# Mutating a minibinder against a Psychroflexus sigma-70 factor

The binder covered a broad, mostly helical surface of the DNA-directed RNA polymerase sigma-70 factor from Psychroflexus. Both ends of the target chain contributed to this surface, where patches of aromatic and aliphatic side chains lay among polar and charged groups.

Target sequence: MTENEMKHIQLAQERNQIGFNFLVKYHWNYVYHFIFKRTKNAYLTEEVCIQSFAKAFDKIDLFNPEFEFKTWLVQIAKNLLIDEYRKKSIETQELNKNSLQIIEESSIEDAQIMETNKENIARELRKLQGDYQLVLQKYYFESMSFKEISEELNIPINNLKVKAYRAKQKLQKLLKEK

The starting design was a 71-residue minibinder with three helices.

Starting sequence: LRILRRLLEFAKRFGIDPELFNFLYLRILLRMSSSGSDGSDGSDEEEEMEELDELDDETDEWREEFRRRRR

A model of the two together, with the target as the first chain:
């Protein structure tokens, strides 16, 4: 583990949001891909990923720094995934302990993967009709509320929400065609 | 929609920056199966819009509170 990662783990143990934000950015893609290899289902993977980080952050005082944080986080994810399969009563191949190979510890690759996904979304956003692009840009990338956008553009909030919904649908279709 | 609410609750509990939240939210939203994409009944689309509308209102309130606390 790097000294920078250890610093942010300690911040998270103190419940400091700087620590939590770093650990999400640093580990999200690694945990996502670990779960996705087993589920092959993007929706379930995101759900388990969210729960994994939440549980890890609740229990972060129990983390033993002799181990890698990502290893501990993956163990939490494995347990949650087992619970999901039992709850759904899904007929699945048994989770084979040998299928859980933890690949190398490339944090640089994880950050690069996160950036690539962001660029893909931004690229597809630019293909949208201008008013759709504008609404999504202001709401999701500039973090403006619908009230703030309504005041800036002089458009009723309900019209903005309908436009945003349709813009999301259009963007979703563009991403599926890839 | 349950997963997007879980993401919002996660962000509220741990103080996740709105920029990181928005990215994860949008990524999840775009990966959601469009169960109403070819719905022969328009009522499914309106229910989805209403659920997203409620979630967006909650998200707006949280992001305003987050900005207030950062000052």
């Amino acid at each position: 583990m790097t000294e920078n990662e250890m610093k942010h783990i300690q911040l998270a143990q103190e419940r400091n949001q700087i620590g939590f934000n770093f650990l999400v950015k640093y580990h999200w893609n690694y945990v996502y891909h670990f779960i996705f290899k087993r589920t092959k289902n993007a929706y379930l993977t995101e759900e388990v990923c969210i729960q994994s980080f939440a549980k890890a952050f609740d229990k972060i005082d129990l983390f033993n720094p002799e181990f890698e944080f990502k290893t501990w986080l993956v163990q939490i994810a494995k347990n949650l995934l087992i619970d999901e399969y039992r709850k759904k009563s899904i007929e699945t191949q048994e989770l084979n302990k040998n299928s859980l190979q933890i690949i190398e510890e490339s944090s640089i690759e994880d950050a690069q993967i996160m950036e690539t996904n962001k660029e893909n979304i931004a690229r597809e956003l630019r293909k949208l009709q201008g008013d759709y692009q504008l609404v999504l840009q202001k709401y999701y990338f500039e973090s403006m509320s619908f009230k703030e956008i309504s005041e800036e553009l002089n458009i009723p909030i309900n019209n903005l929400k309908v436009k945003a919904y349709r813009a999301k649908q259009k963007l979703q279709k563009l991403l599926k065609e890839k | 929609l349950r997963i997007l609410r879980r993401l919002l609750e996660f962000a509220k509990r741990f103080g996740i920056d709105p920029e990181l939240f928005n990215f994860l939210y949008l990524r999840i939203l775009l990966r959601m199966s469009s169960s109403g994409s070819d719905g022969s009944d328009g009522s499914d689309e309106e229910e989805e819009m209403e659920e997203l509308d409620e979630l967006d209102d909650e998200t707006d309130e949280w992001r305003e509170e987050f900005r207030r606390r950062r000052r």

Nothing was tested in the laboratory, so all structures and effects on binding are computed predictions. In each round, a script chose mutations and applied them to the best design so far.

## Round 1: Arg6 to Lys

Mutating Arg6 to Lys in the binder's first helix left predicted binding unchanged. Both side chains formed a salt bridge with target Glu47, suggesting that either positive group could serve. The starting design was retained.

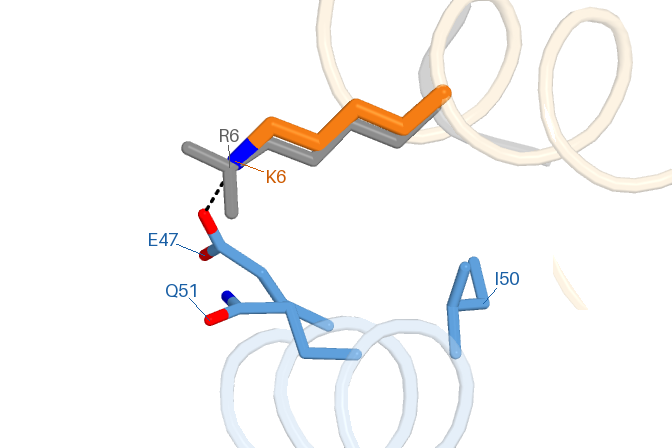
Binder Arg6 to Lys near target Glu47, Ile50 and Gln51, with the old side chain gray, the new one orange and target residues blue. Dashes in these pictures mark polar contacts in a single prediction; a bond that most other predictions lack is treated as absent in the text.

## Round 2: Ile16 to Leu and Asn22 to Ser

Ile16 to Leu, in the binder's first loop, and Asn22 to Ser, in its second helix, together made no appreciable difference to predicted binding. Leucine touched target Val24, whereas isoleucine had lain against Phe20 and Asn21. Serine kept the hydrogen bond to target Ser143 but lost the one to the backbone of Tyr140. Elsewhere, binder Asp17 gained a salt bridge with target Lys25, while binder Glu64 approached the like charge of target Glu148. These changes may have offset one another, and neither mutation was kept.

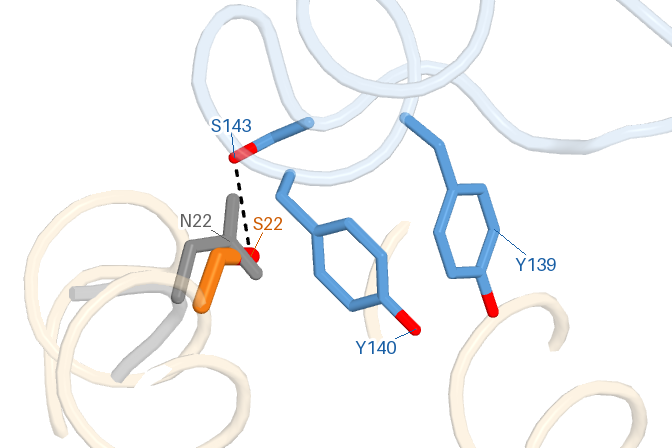
Binder Asn22 to Ser beside target Tyr139, Tyr140 and Ser143.

## Round 3: Phe23 to Thr

The calculation was indifferent to Phe23 to Thr in the binder's second helix. The ring had rested against target Asn117 and Lys118, and the smaller threonine reached only Lys118. An aromatic group thus seemed dispensable here at this stage, but phenylalanine stayed.

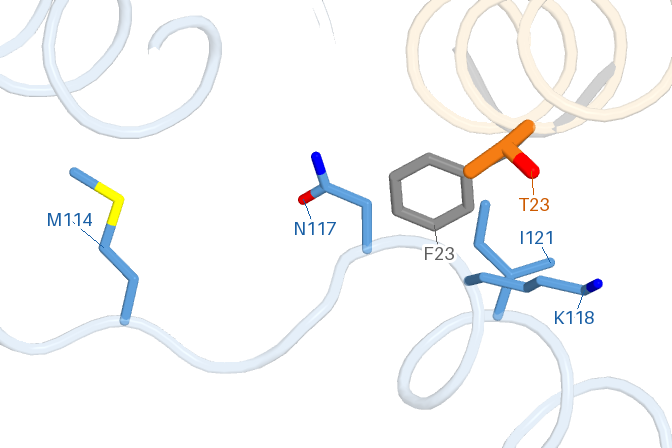
Binder Phe23 to Thr among target Met114, Asn117, Lys118 and Ile121.

## Round 4: Leu24 to Gln and Ile28 to Asn

Leu24 to Gln and Ile28 to Asn, a turn apart on the binder's second helix, reduced predicted binding. Leucine had leaned on target Trp28, which glutamine only grazed. Asparagine replaced isoleucine's packing against target Glu46 with a hydrogen bond. Amides are costly to remove from water, and the new bond probably did not repay the lost nonpolar contact. The pair was discarded, with each mutation's share unknown.

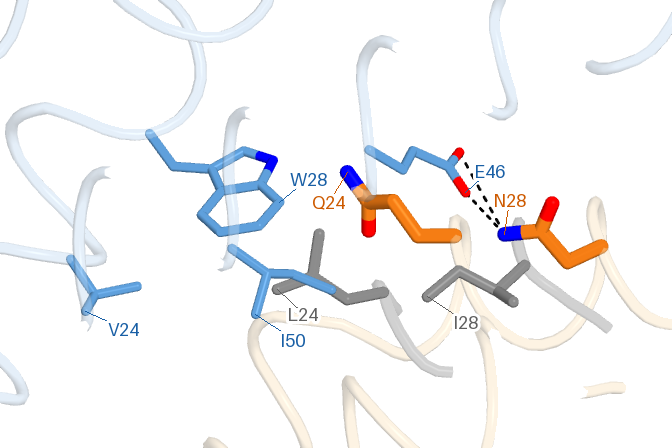
Binder Leu24 to Gln and Ile28 to Asn with target Val24, Trp28, Glu46 and Ile50.

## Round 5: Arg13 to Lys and Arg31 to Gln

With Arg13 to Lys in the binder's first helix and Arg31 to Gln in its second, predicted binding stayed about level. Lysine preserved the salt bridge to target Asp58. Glutamine gave up a hydrogen bond to target Tyr32 and a salt bridge to Glu46, settling against target Ala42. Exposed polar interactions compete with water, which may explain why the loss was tolerated. Both arginines were retained.

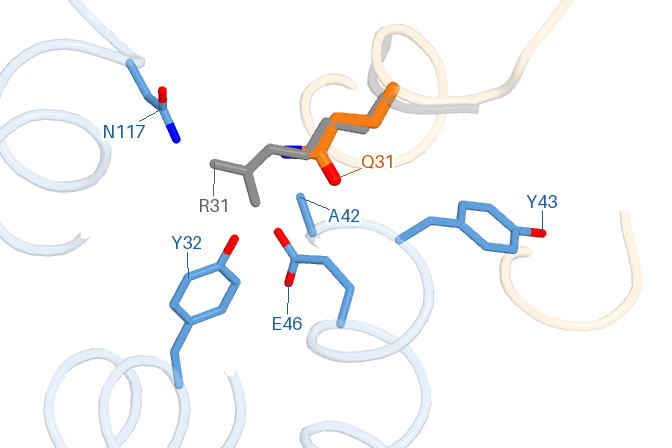
Binder Arg31 to Gln near target Tyr32, Ala42, Tyr43 and Glu46.

## Round 6: Asn22 to Ser and Thr59 to Lys

Asn22 to Ser, now paired with Thr59 to Lys in the binder's third helix, was favored by the calculation. Serine stayed against target Tyr140 without asparagine's hydrogen bonds. Threonine had scarcely reached target Tyr139, whereas the longer lysine lay against it. Binder Arg63 shifted away from that tyrosine toward target Ser143 and Met144.

Lysine's methylene groups can cover an aromatic ring, a plausible source of the gain, although neither mutation was tried alone. Both were carried forward.

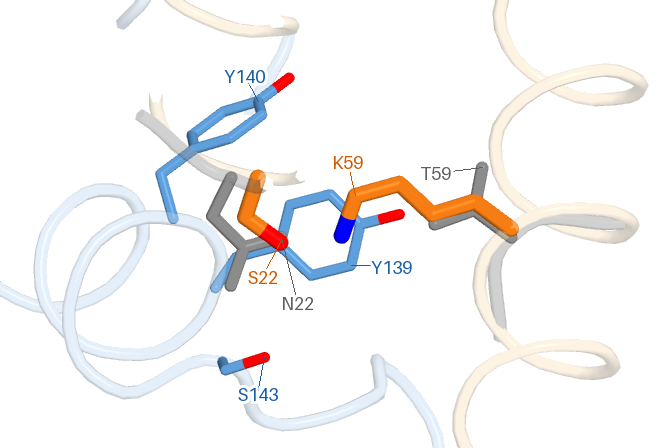
Binder Asn22 to Ser and Thr59 to Lys around target Tyr139, Tyr140 and Ser143.

## Round 7: Leu1 to Met and Met49 to Ile

Leu1 to Met at the binder's amino terminus and Met49 to Ile in its third helix improved predicted binding. Position 1 made no lasting target contact in either form, and isoleucine met target Val162 and Tyr165 as methionine had. Farther away, binder Phe10 gained contact with target Trp28, and binder Phe23 and Leu24 with target Met114, while binder Asp57 lost its salt bridge to target Lys161. The contacts at the mutated sites did not explain the improvement. Both mutations entered the best design so far.

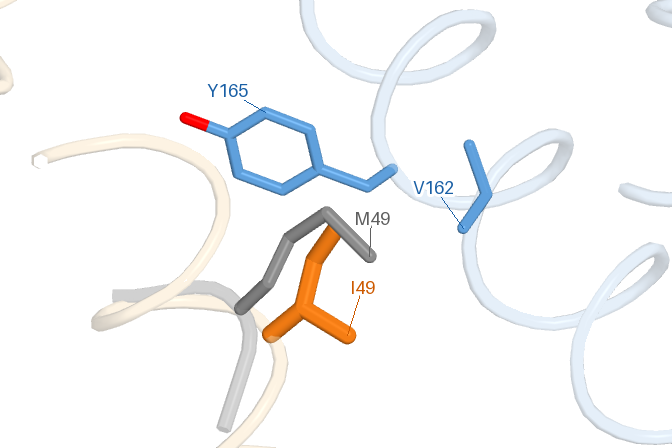
Binder Met49 to Ile beside target Val162 and Tyr165.

## Round 8: Arg27 to Gln and Phe66 to Trp

Arg27 to Gln in the binder's second helix and Phe66 to Trp in its third were, as a pair, neither favored nor disfavored by the calculation. Arginine had hydrogen-bonded to target Asn29 and Asn117 and touched Ile121, while glutamine kept only the bond to Asn117. Either ring at binder position 66 merely brushed target Gln17. The pair was not adopted.

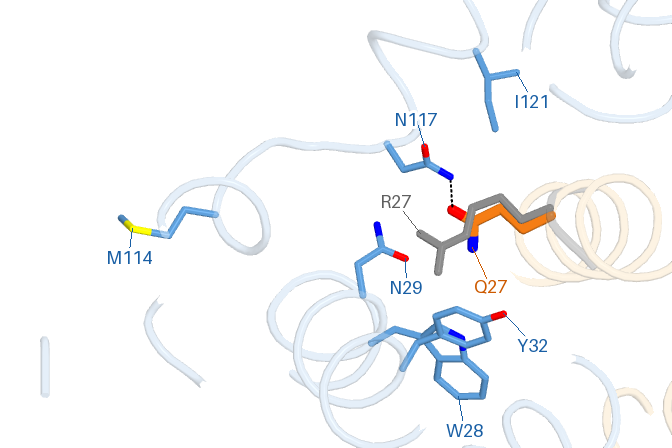
Binder Arg27 to Gln among target Asn29, Tyr32, Asn117 and Ile121.

## Round 9: Asp17 to Pro and Asp38 to Ser

The binder loop mutations Asp17 to Pro and Asp38 to Ser were disfavored by the calculation. The backbone of Asp17 had hydrogen-bonded to target Asn21, whereas proline only rested against it. Binder Phe10 also lost target Trp28, and binder Phe23 lost target Met114 and Asn117. Proline lacks an amide hydrogen and restricts the backbone, making it the likelier cause. Binder position 38 had no stable target contact, though an indirect effect remained possible. Both mutations were dropped.

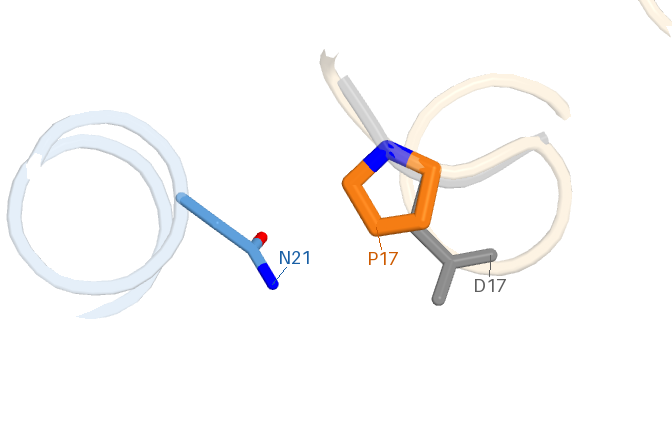
Binder Asp17 to Pro next to target Asn21.

## Round 10: Arg27 to Ala and Ile49 to Val

Shortening two binder side chains, Arg27 to Ala and Ile49 to Val, left predicted binding essentially unchanged. Alanine lost the hydrogen bonds to target Asn29 and Asn117, and valine touched target Lys161 in place of Val162 and Tyr165. New contacts from binder Leu52 to target Tyr139 and Phe146 may have compensated. As in round 8, the arginine appeared replaceable, but the best design so far stood.

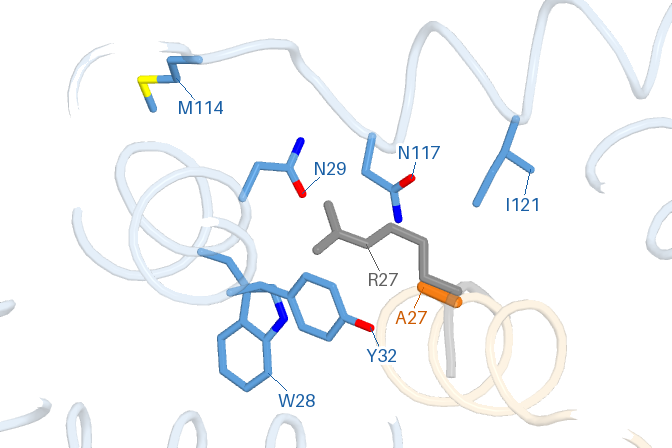
Binder Arg27 to Ala among target Asn29, Met114, Asn117 and Ile121.

## Round 11: Tyr25 to Ile

After Tyr25 to Ile in the binder's second helix, predicted binding was improved. Tyrosine had pressed against target Tyr140, which isoleucine hardly reached. However, the backbones of binder Phe23 and target Tyr140 now shared a hydrogen bond, binder Glu19 met target Glu142, and binder Leu52 met target Tyr139 as binder Lys59 left it.

Removing the bulky ring may have let the helix settle more closely against this part of the target. Made alone, the mutation could be credited with the gain, and it was kept.

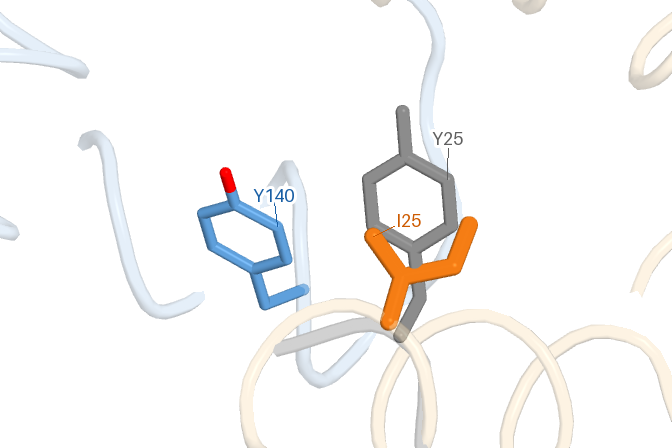
Binder Tyr25 to Ile beside target Tyr140.

## Round 12: Phe66 to Trp and Arg70 to Asn

Near the end of the binder's third helix, Phe66 to Trp and Arg70 to Asn had no clear effect on predicted binding. Tryptophan lay against target Gln17 as phenylalanine had, and asparagine hydrogen-bonded to that residue, which arginine had only skimmed. A bond so near the chain end was perhaps worth little, and neither mutation was retained.

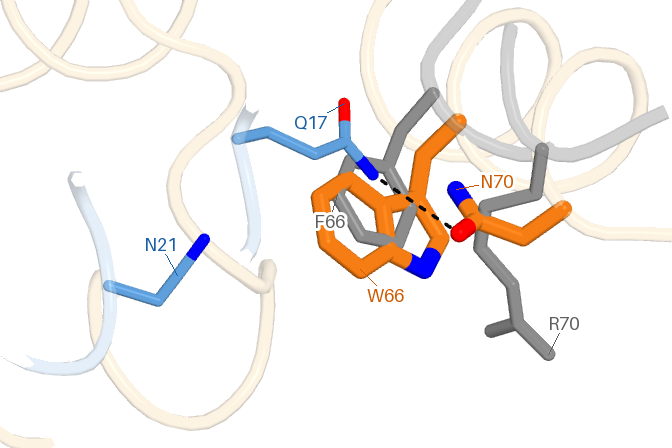
Binder Phe66 to Trp and Arg70 to Asn near target Gln17 and Asn21.

## Round 13: Arg6 to Lys and Asp44 to Glu

Arg6 to Lys, combined with Asp44 to Glu in the binder's third helix, was neutral in the calculation. The salt bridge to target Glu47 persisted, and either acid made only glancing contact with target Tyr165. With charges and contacts conserved, the result echoed round 1, and the pair was set aside.

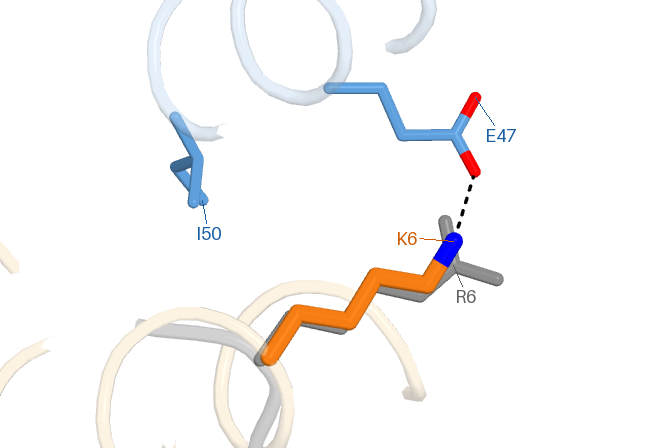
Binder Arg6 to Lys beside target Glu47 and Ile50.

## Round 14: Phe10 to Ile and Leu29 to Trp

Phe10 to Ile in the binder's first helix and Leu29 to Trp in its second sharply reduced predicted binding. Phenylalanine had nestled among target Val24, Trp28, Ile50, Phe53, Ala54 and Phe57, of which isoleucine reached only Ile50 and Ala54. Tryptophan touched target Lys168 and Gln172, but the contact with Tyr140 and a backbone hydrogen bond to Gln172 were gone.

An underfilled hydrophobic pocket was the most plausible cause, although the bulk of tryptophan may also have contributed. Both mutations were rejected.

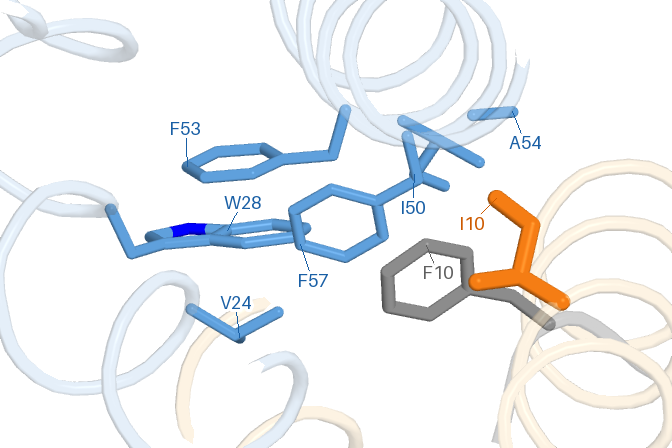
Binder Phe10 to Ile among target Val24, Trp28, Ile50, Phe53, Ala54 and Phe57.

## Round 15: Ile25 to Met

Changing binder Ile25 to Met left predicted binding much as it was. Methionine restored side-chain contact with target Tyr140 to no evident benefit. Taken with round 11, this suggested that shedding the rigid tyrosine ring mattered more than touching Tyr140. Isoleucine remained.

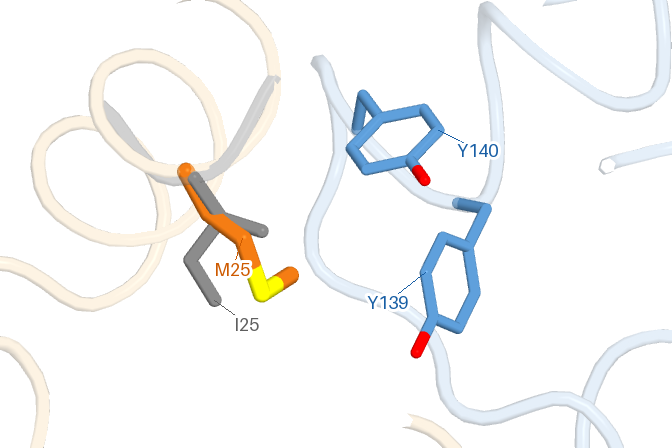
Binder Ile25 to Met near target Tyr139 and Tyr140.

## The final design

The best design overall came from round 11 and carried Leu1 to Met, Asn22 to Ser, Tyr25 to Ile, Met49 to Ile and Thr59 to Lys. Its predicted binding was greatly improved over the start, and its interface was modelled with confidence.

Final sequence: MRILRRLLEFAKRFGIDPELFSFLILRILLRMSSSGSDGSDGSDEEEEIEELDELDDEKDEWREEFRRRRR

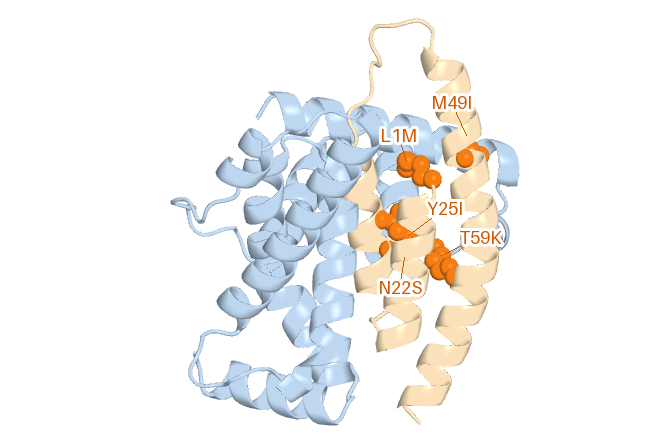
The final complex, with the target pale blue, the binder pale orange and side chains that differ from the start as orange spheres.

## What the predictions favor on this target

The predictions favor a large aromatic side chain at binder position 10, filling the pocket around target Trp28, Phe53 and Phe57, and aliphatic residues at binder positions 24, 28 and 29. These preferences were inferred from paired mutations. Binder Ile3, Leu7, Phe14, Leu20, Leu26 and Leu30 extended the nonpolar interface but were never varied.

Beside target Tyr140, isoleucine or methionine is preferred to tyrosine at binder position 25. Binder Ser22, Ile49 and Lys59 belonged to favored pairs, without individual proof. Either arginine or lysine at binder positions 6 and 13 can match target Glu47 and Asp58, and binder positions 23, 27, 31, 66 and 70 tolerated the replacements tried.

The changes to avoid in the binder, each disfavored as part of a pair, are polar amides at positions 24 and 28, proline at position 17 and, above all, a smaller residue at position 10 combined with a bulkier one at position 29.